The binder covers an exposed β-strand on the crossover junction endodeoxyribonuclease RuvC from Acidobacteriota, along with the face of a neighboring helix and the loops at either end of the site. This surface mixes hydrophobic side chains with several arginines and glutamates.

Target sequence: MARVLGLDPGTRVTGWGLLDGDTRTVTAVEFGRLLPSRNLSRPAALASLTEHLGELLGRLTPDVVVIETPFTGRFPQAALALAETRGALLVALGRWGGEIVEIEPARVKAAVVGHGRAEKQQVAYVVRHALGLRAEPPPDAADALALALCHLRSVLP

Starting minibinder, 84 residues: SIEELDDKIIDLGEKYGIVFGIAPYNQSPDSSKKDGMTADISFSKGFSKKEKKEKAKEFEKEVKKLMKEDPELKDYSFSVNINN

Here is the predicted structure of the unmutated complex.
């Protein structure tokens, strides 16, 4: 059994999803979002993300965290904000000290949906059915679960 | 939808001095538990422990009201944990 935490950075909202799996069975243990207040300054929001991800890691105790590589082709301001968020998460991951795997966005979508240009709604639908979820997860959590699922499928025989 | 609720939760939290939340989850592998969401919330400075508990209860009540108005979420449980 492997405990795999997927982590999907957004400019403010970060999705996360924990899978537990082996060669026969994959289950969604827990998933959700990190939701910083719009009233926080940007530095305070980033500091809060670092702190609260550290607390989440301590509770969830994953064997590995999977995060998307940076994706180019976005507007410059959005790309910078995403990189800042990702940086704050990487600080928490560095302090945590466990195994980190990075996966490219197109590879995740291809592994889960069958092509690299899937829309978020298609990802949530496929993740729901692949994991037997009773309802569709929110898009950011679905993307995080998809990251974890992609990794589990690539390392399990 | 849960995504629409996120925006509303963020806006509502600001009213109560909430500056960060970790939430929600949908299903547990423990089949004895009902589907639901938990918000782990933090408060800005200047609130006593008593004030945080009171505001958290009010926040929880308002979020539950929003969830009951949503056909997809009306049967979900909701709970709040104070992180600071």
């Amino acid at each position: 059994m492997a405990r795999v935490l997927g982590l999907d950075p957004g400019t403010r909202v970060t999705g996360w999803g924990l899978l537990d799996g082996d060669t026969r069975t994959v289950t969604a243990v827990e998933f959700g979002r990190l939701l910083p207040s719009r009233n926080l300054s940007r530095p305070a929001a980033l500091a809060s993300l670092t702190e609260h991800l550290g607390e989440l890691l301590g509770r969830l105790t994953p064997d590995v965290v999977v995060i998307e590589t940076p994706f180019t082709g976005r507007f410059p301001q959005a790309a910078l904000a995403l990189a800042e968020t990702r940086g704050a998460l990487l600080v928490a991951l560095g302090r945590w000290g466990g195994e980190i795997v990075e996966i490219e966005p197109a590879r995740v979508k291809a592994a889960v949906v069958g092509h690299g240009r899937a829309e978020k709604q298609q990802v949530a639908y496929v993740v729901r059915h692949a994991l037997g979820l009773r309802a569709e997860p929110p898009p950011d959590a679905a993307d995080a679960l998809a990251l974890a699922l992609c990794h589990l499928r690539s390392v399990l025989p | 939808s849960i995504e629409e609720l996120d925006d509303k939760i963020i806006d509502l939290g600001e009213k109560y001095g909430i500056v960060f939340g970790i939430a929600p989850y949908n299903q547990s592998p423990d089949s004895s538990k009902k589907d639901g969401m938990t918000a782990d919330i933090s408060f800005s400075k200047g609130f006593s422990k008593k004030e945080k508990k009171e505001k958290a209860k009010e926040f929880e009540k308002e979020v539950k009201k929003l969830m009951k108005e949503d056909p997809e979420l009306k049967d979900y449980s909701f709970s709040v944990n104070i992180n600071n």

All structures and outcomes here come from computation, and no statement about binding rests on an experiment. In the starting model, the binder's first strand pairs with the target backbone from Phe31 to Ser37, while its first helix lies over target Arg33, Leu35 and Arg38. Each mutant is made from, and compared with, the best design so far, called the parent sequence.

Asn26Glu puts an acid at a first-strand position that has no consistent contact with the target. Predicted affinity is essentially unchanged. The glutamate rests against target Glu30, bringing two negative charges together, while binder Gln27 gains a backbone hydrogen bond to target Val29 and binder Ala23 loses one to target Arg33. These gains and costs may cancel, and the mutation is not kept.

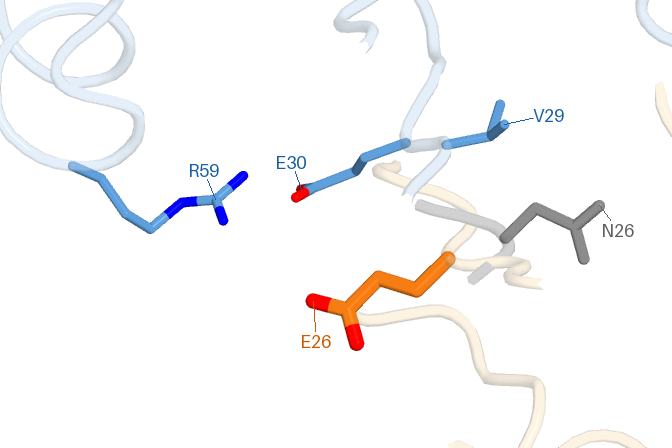
Asn26Glu near target Val29, Glu30 and Arg59, with the old binder overlaid on the new pose, the old side chain gray, the new one orange and target residues blue. Each close-up shows one of several predicted models, with close polar atoms joined by dashes; the text counts only contacts that most of the models share.

Glu14Lys reverses the charge of a first-helix residue that touches target Arg38 and Asn39 and hydrogen-bonds to the Arg38 backbone. The mutant scores below the parent sequence. Lysine retains only the Asn39 contact, probably because it cannot accept the hydrogen bond and its positive charge is a poor match for the nearby arginine.

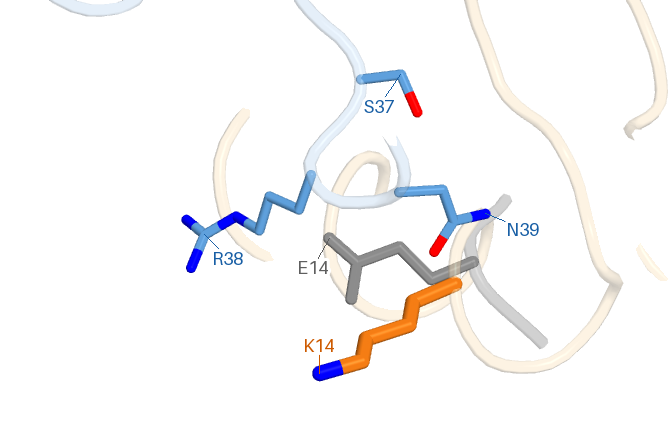
Glu14Lys beside target Ser37, Arg38 and Asn39.

Tyr25Gly removes a first-strand ring that lies against target Phe31, at a position that also pairs with the Phe31 backbone. Predicted binding holds steady, and the parent sequence stays. The backbone hydrogen bond survives without the ring, suggesting that strand pairing matters more here than side-chain packing.

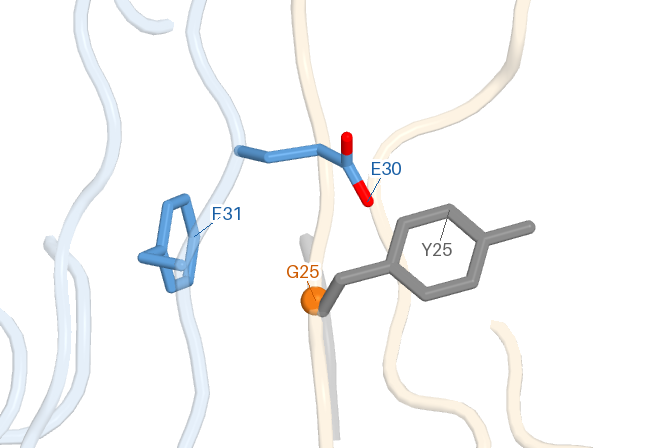
Tyr25Gly with target Glu30 and Phe31.

Asn83Lys lengthens a loop residue near the binder's C terminus that only grazes target His52 and Glu55. This mutant scores about level with the parent sequence and is set aside. Lysine lies against His52, hydrogen-bonds to it and forms a salt bridge with Glu55. The cost of desolvating and ordering a flexible side chain may offset those contacts.

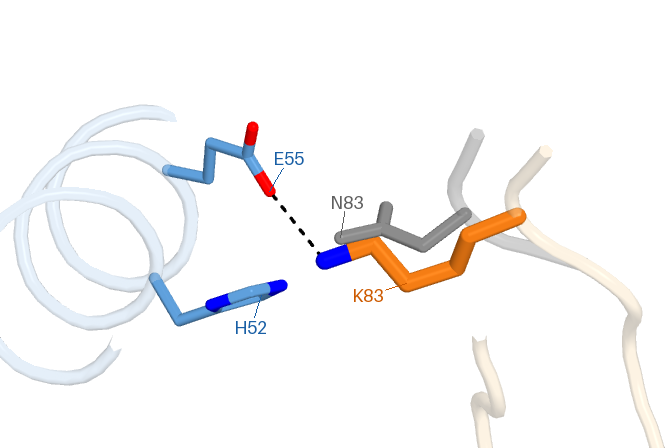
Asn83Lys next to target His52 and Glu55.

In the first helix, Asp6Ser replaces a residue that forms a salt bridge with target Arg33 and touches target Leu35. No real change in affinity is predicted, so aspartate stays. Serine hydrogen-bonds to Arg33, and binder Asp7 switches its salt bridge from target Arg38 to Arg33, which plausibly compensates for the missing acid.

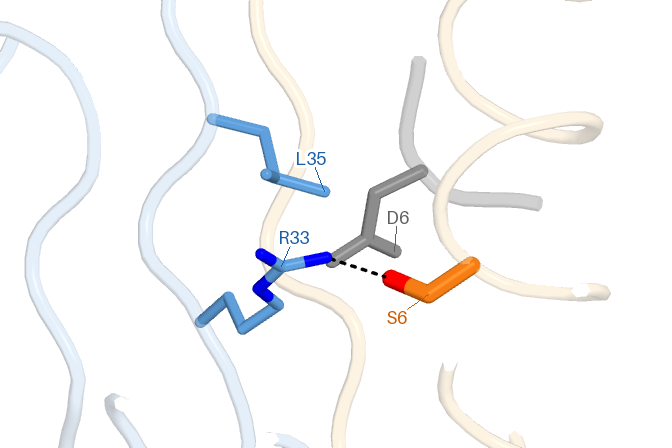
Asp6Ser with target Arg33 and Leu35.

Ile10Leu moves the branch point of a first-helix side chain that sits against target Leu35 and Arg38. The two sequences score alike, and isoleucine is retained. Leucine reaches the same two residues, so this contact appears to accept either hydrophobic shape.

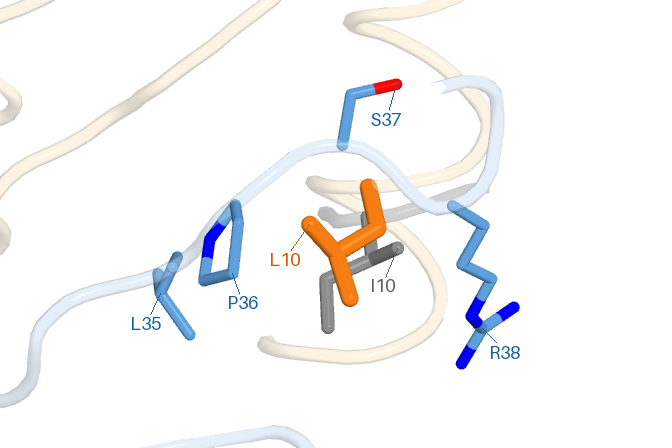
Ile10Leu alongside target Leu35, Pro36, Ser37 and Arg38.

Asp40Phe places an aromatic ring on the binder's second strand, where aspartate makes no lasting target contact. The mutation is expected to enhance affinity and joins the parent sequence. Phenylalanine settles against Arg59 on the target helix. The ring probably buries part of the arginine's long side chain, outweighing losses elsewhere, including the backbone hydrogen bond between binder Ala23 and target Arg33.

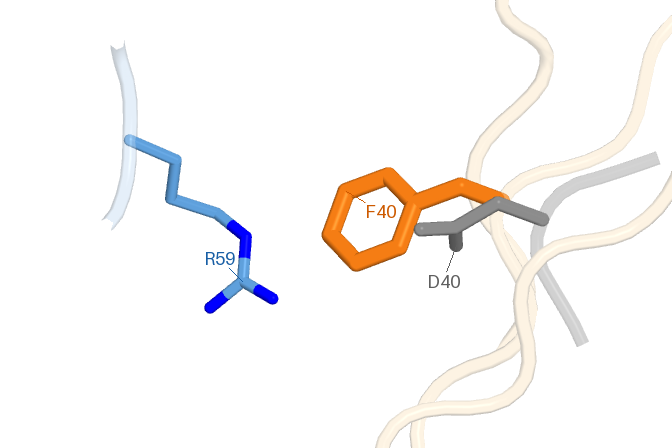
Asp40Phe and target Arg59.

Ala23Leu enlarges a first-strand residue that now only brushes target Phe31, Gly32, Arg33 and Leu35. Predicted affinity falls. The leucine contacts target Leu35 and restores the backbone bond to Arg33, but binder Val19 loses its backbone bond to target Ser37, and binder Phe20 loses contact with target Leu34 and Pro36. Accommodating the bulk seems to unsettle the strand farther along.

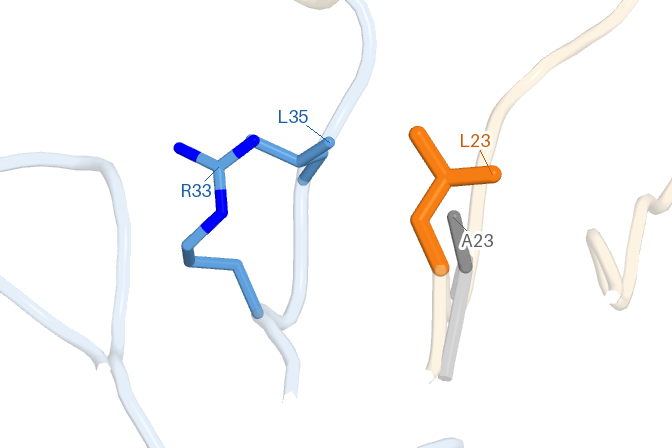
Ala23Leu near target Arg33 and Leu35.

Asp35Gly removes a binder loop side chain that forms a salt bridge with target Arg134. The mutant is expected to be a weaker binder. Glycine has no persistent target contact, and the missing charge pair is the likely cause, although a more flexible loop could also contribute.

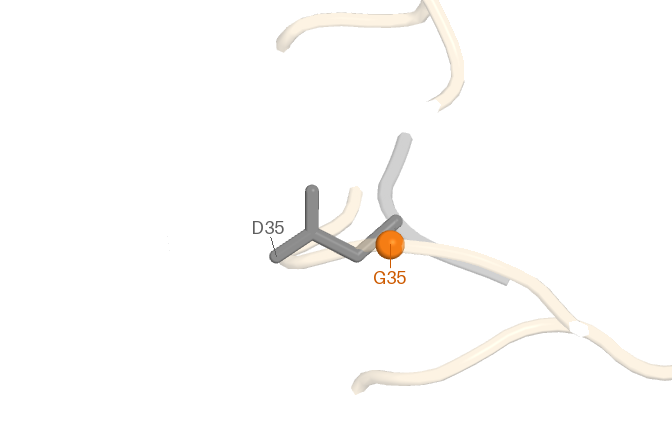
Asp35Gly, with the old binder superimposed on the new pose and no target residue close enough to draw.

Glu72Gln neutralizes another binder loop acid, which pairs with target Arg128 in the current parent sequence. Predicted affinity stays about where it was, and the mutation is not adopted. Glutamine instead touches target Ala135 and hydrogen-bonds to the backbone of target Glu136, apparently an even trade for the salt bridge.

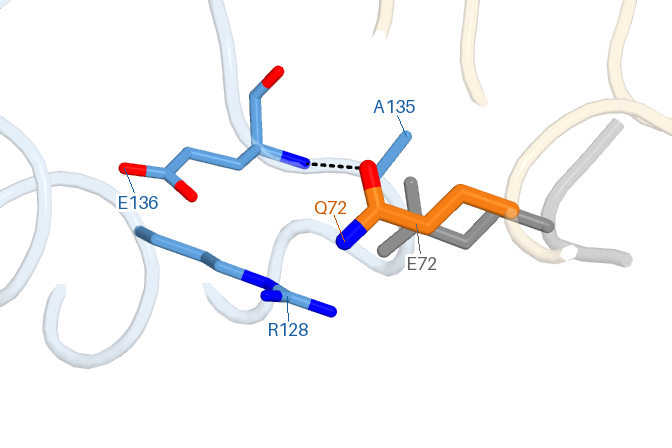
Glu72Gln with target Arg128, Ala135 and Glu136.

Ala23Gly takes the methyl group from the first-strand alanine, which lightly touches target Phe31, Gly32, Arg33 and Leu35. This is predicted to diminish binding. Glycine only skims target Trp16, Gly32 and Arg33, while binder Gln27 exchanges contacts with target Gly132 and Arg134 for ones with Phe31 and Ala135. Given the leucine result, alanine may offer a useful balance, stiffer than glycine yet small enough to fit.

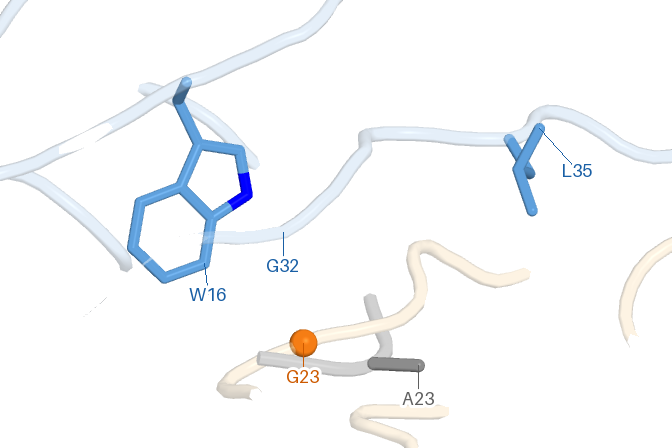
Ala23Gly near target Trp16, Gly32 and Leu35.

Phe20Asp substitutes an acid for the first-strand ring nestled among target Leu34, Leu35, Pro36, Ser48, Leu49 and His52. Predicted affinity falls sharply. The mutant cannot be placed reliably on the target, so its contacts are unknown. Most likely, a short, charged side chain leaves this largely hydrophobic pocket unfilled and is costly to bury.

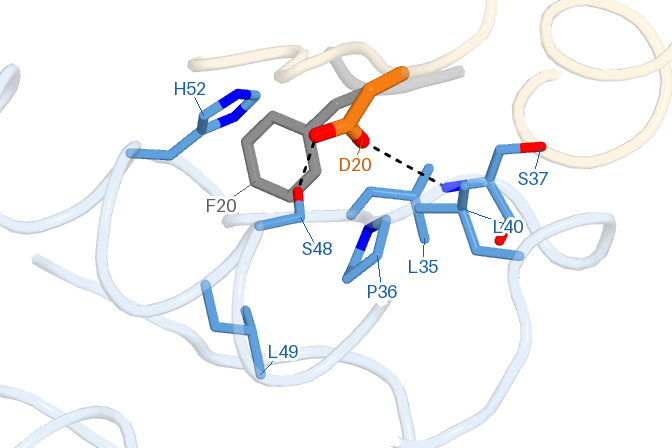
Phe20Asp with target Leu35, Pro36, Ser37, Leu40, Ser48, Leu49 and His52.

Ile22Leu alters the next side chain on that face of the strand, which contacts target Trp16, Leu34 and His52. The mutation is expected to reduce affinity. Leucine makes only glancing contact with target Arg33, Leu34 and Leu35, and binder Phe20 loses its contact with Leu34. Isoleucine's β-branched shape probably suits both the strand conformation and the space available.

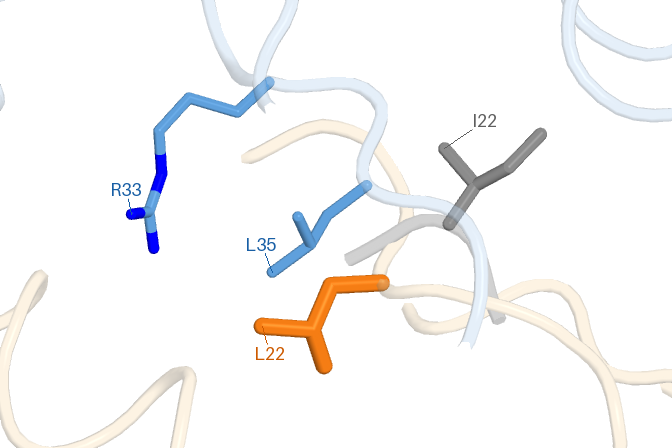
Ile22Leu near target Arg33 and Leu35, with the old binder overlaid on the new pose.

Gly21Ile adds a side chain to a first-strand residue whose contact is a backbone hydrogen bond with target Leu35. The mutant scores far above the parent sequence and replaces it. Isoleucine keeps that bond and also packs against Leu35. In the first helix, binder Ile9 now reaches the same leucine, and binder Ile10 meets target Pro36 and Ser37. The new side chain plausibly stiffens the strand while completing a hydrophobic cluster around target Leu35.

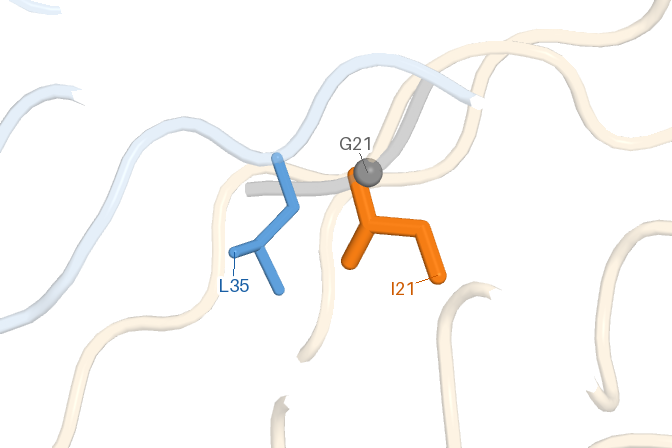
Gly21Ile and target Leu35.

Pro24Gln exchanges a first-strand proline that leans on target Trp16. Predicted affinity rises, and the mutation is carried forward. Glutamine preserves the Trp16 contact and hydrogen-bonds to target Glu30 and Arg59, while the backbone of binder Ala23 gains a hydrogen bond to Trp16. An amide can both donate and accept hydrogen bonds, which likely suits these oppositely charged partners. Removing proline may also relax the strand.

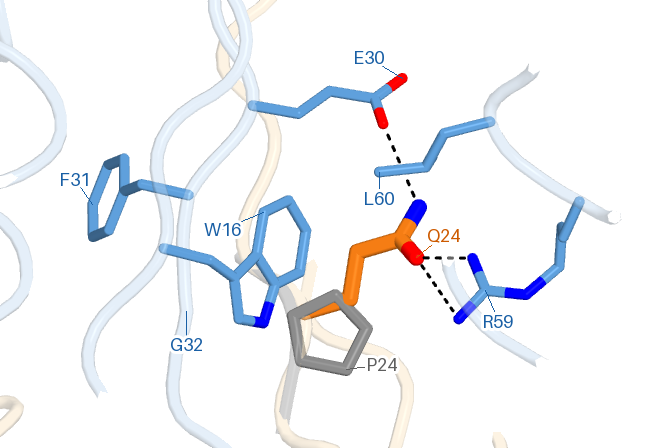
Pro24Gln among target Trp16, Glu30, Phe31, Gly32, Arg59 and Leu60.

Glu14Asp shortens the first-helix acid, which now hydrogen-bonds to target Ser37 and the backbone of target Arg38. Expected binding is much the same, and glutamate remains. Aspartate hydrogen-bonds to target Ser37 and Asn39. Together with the lysine result, this suggests that the target loop favors an acidic hydrogen-bond acceptor of either length.

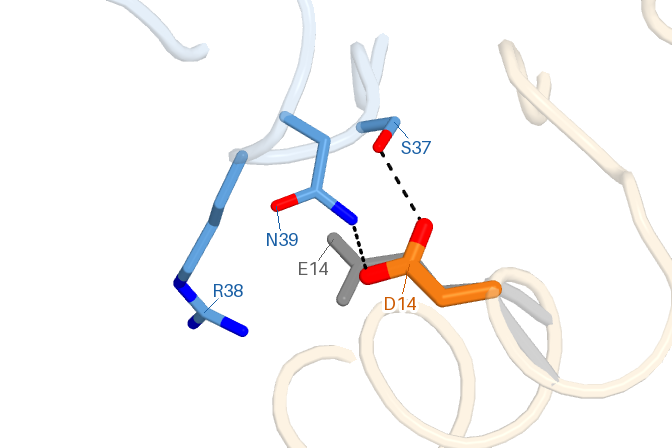
Glu14Asp beside target Ser37, Arg38 and Asn39.

The best design overall is Gly21Ile/Pro24Gln/Asp40Phe, which is expected to be a much stronger binder than the starting design and has a confidently modelled interface.

Final sequence: SIEELDDKIIDLGEKYGIVFIIAQYNQSPDSSKKDGMTAFISFSKGFSKKEKKEKAKEFEKEVKKLMKEDPELKDYSFSVNINN

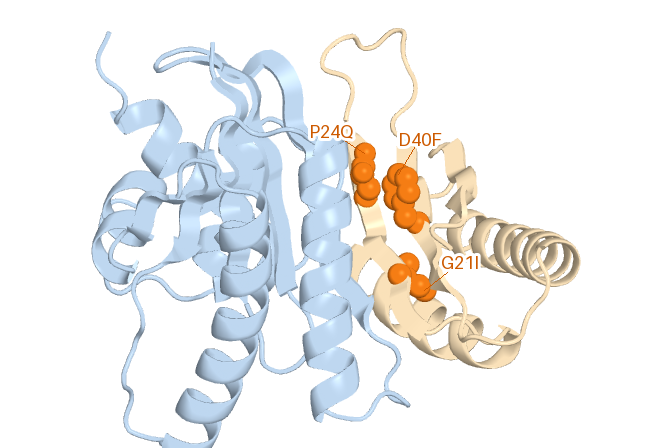
The whole final complex, with the target pale blue, the binder pale orange and the Gly21Ile/Pro24Gln/Asp40Phe side chains as orange spheres.

For this surface of RuvC, the predictions favor a binder strand whose residues 19, 21, 23, 25 and 27 pair with the target backbone from Ser37 to Val29. Along that strand, they favor an aromatic ring at 20 for the pocket by target Leu49 and His52, and β-branched hydrophobic residues at 21 and 22 against target Leu35 and Leu34, respectively. Alanine suits binder position 23, and an amide at 24 links target Glu30 and Arg59. Around this core, the models prefer an aromatic residue at binder position 40 against target Arg59, an acid at 14 for the loop around target Arg38, and another at 35 for target Arg134.

Binder positions 6, 10, 25, 26, 72 and 83 tolerate the substitutions tried, with no predicted benefit even where polar contacts are added. The predictions argue against an acid at binder position 20 above all, and also against lysine at 14, leucine at 22, leucine or glycine at 23, and glycine at 35.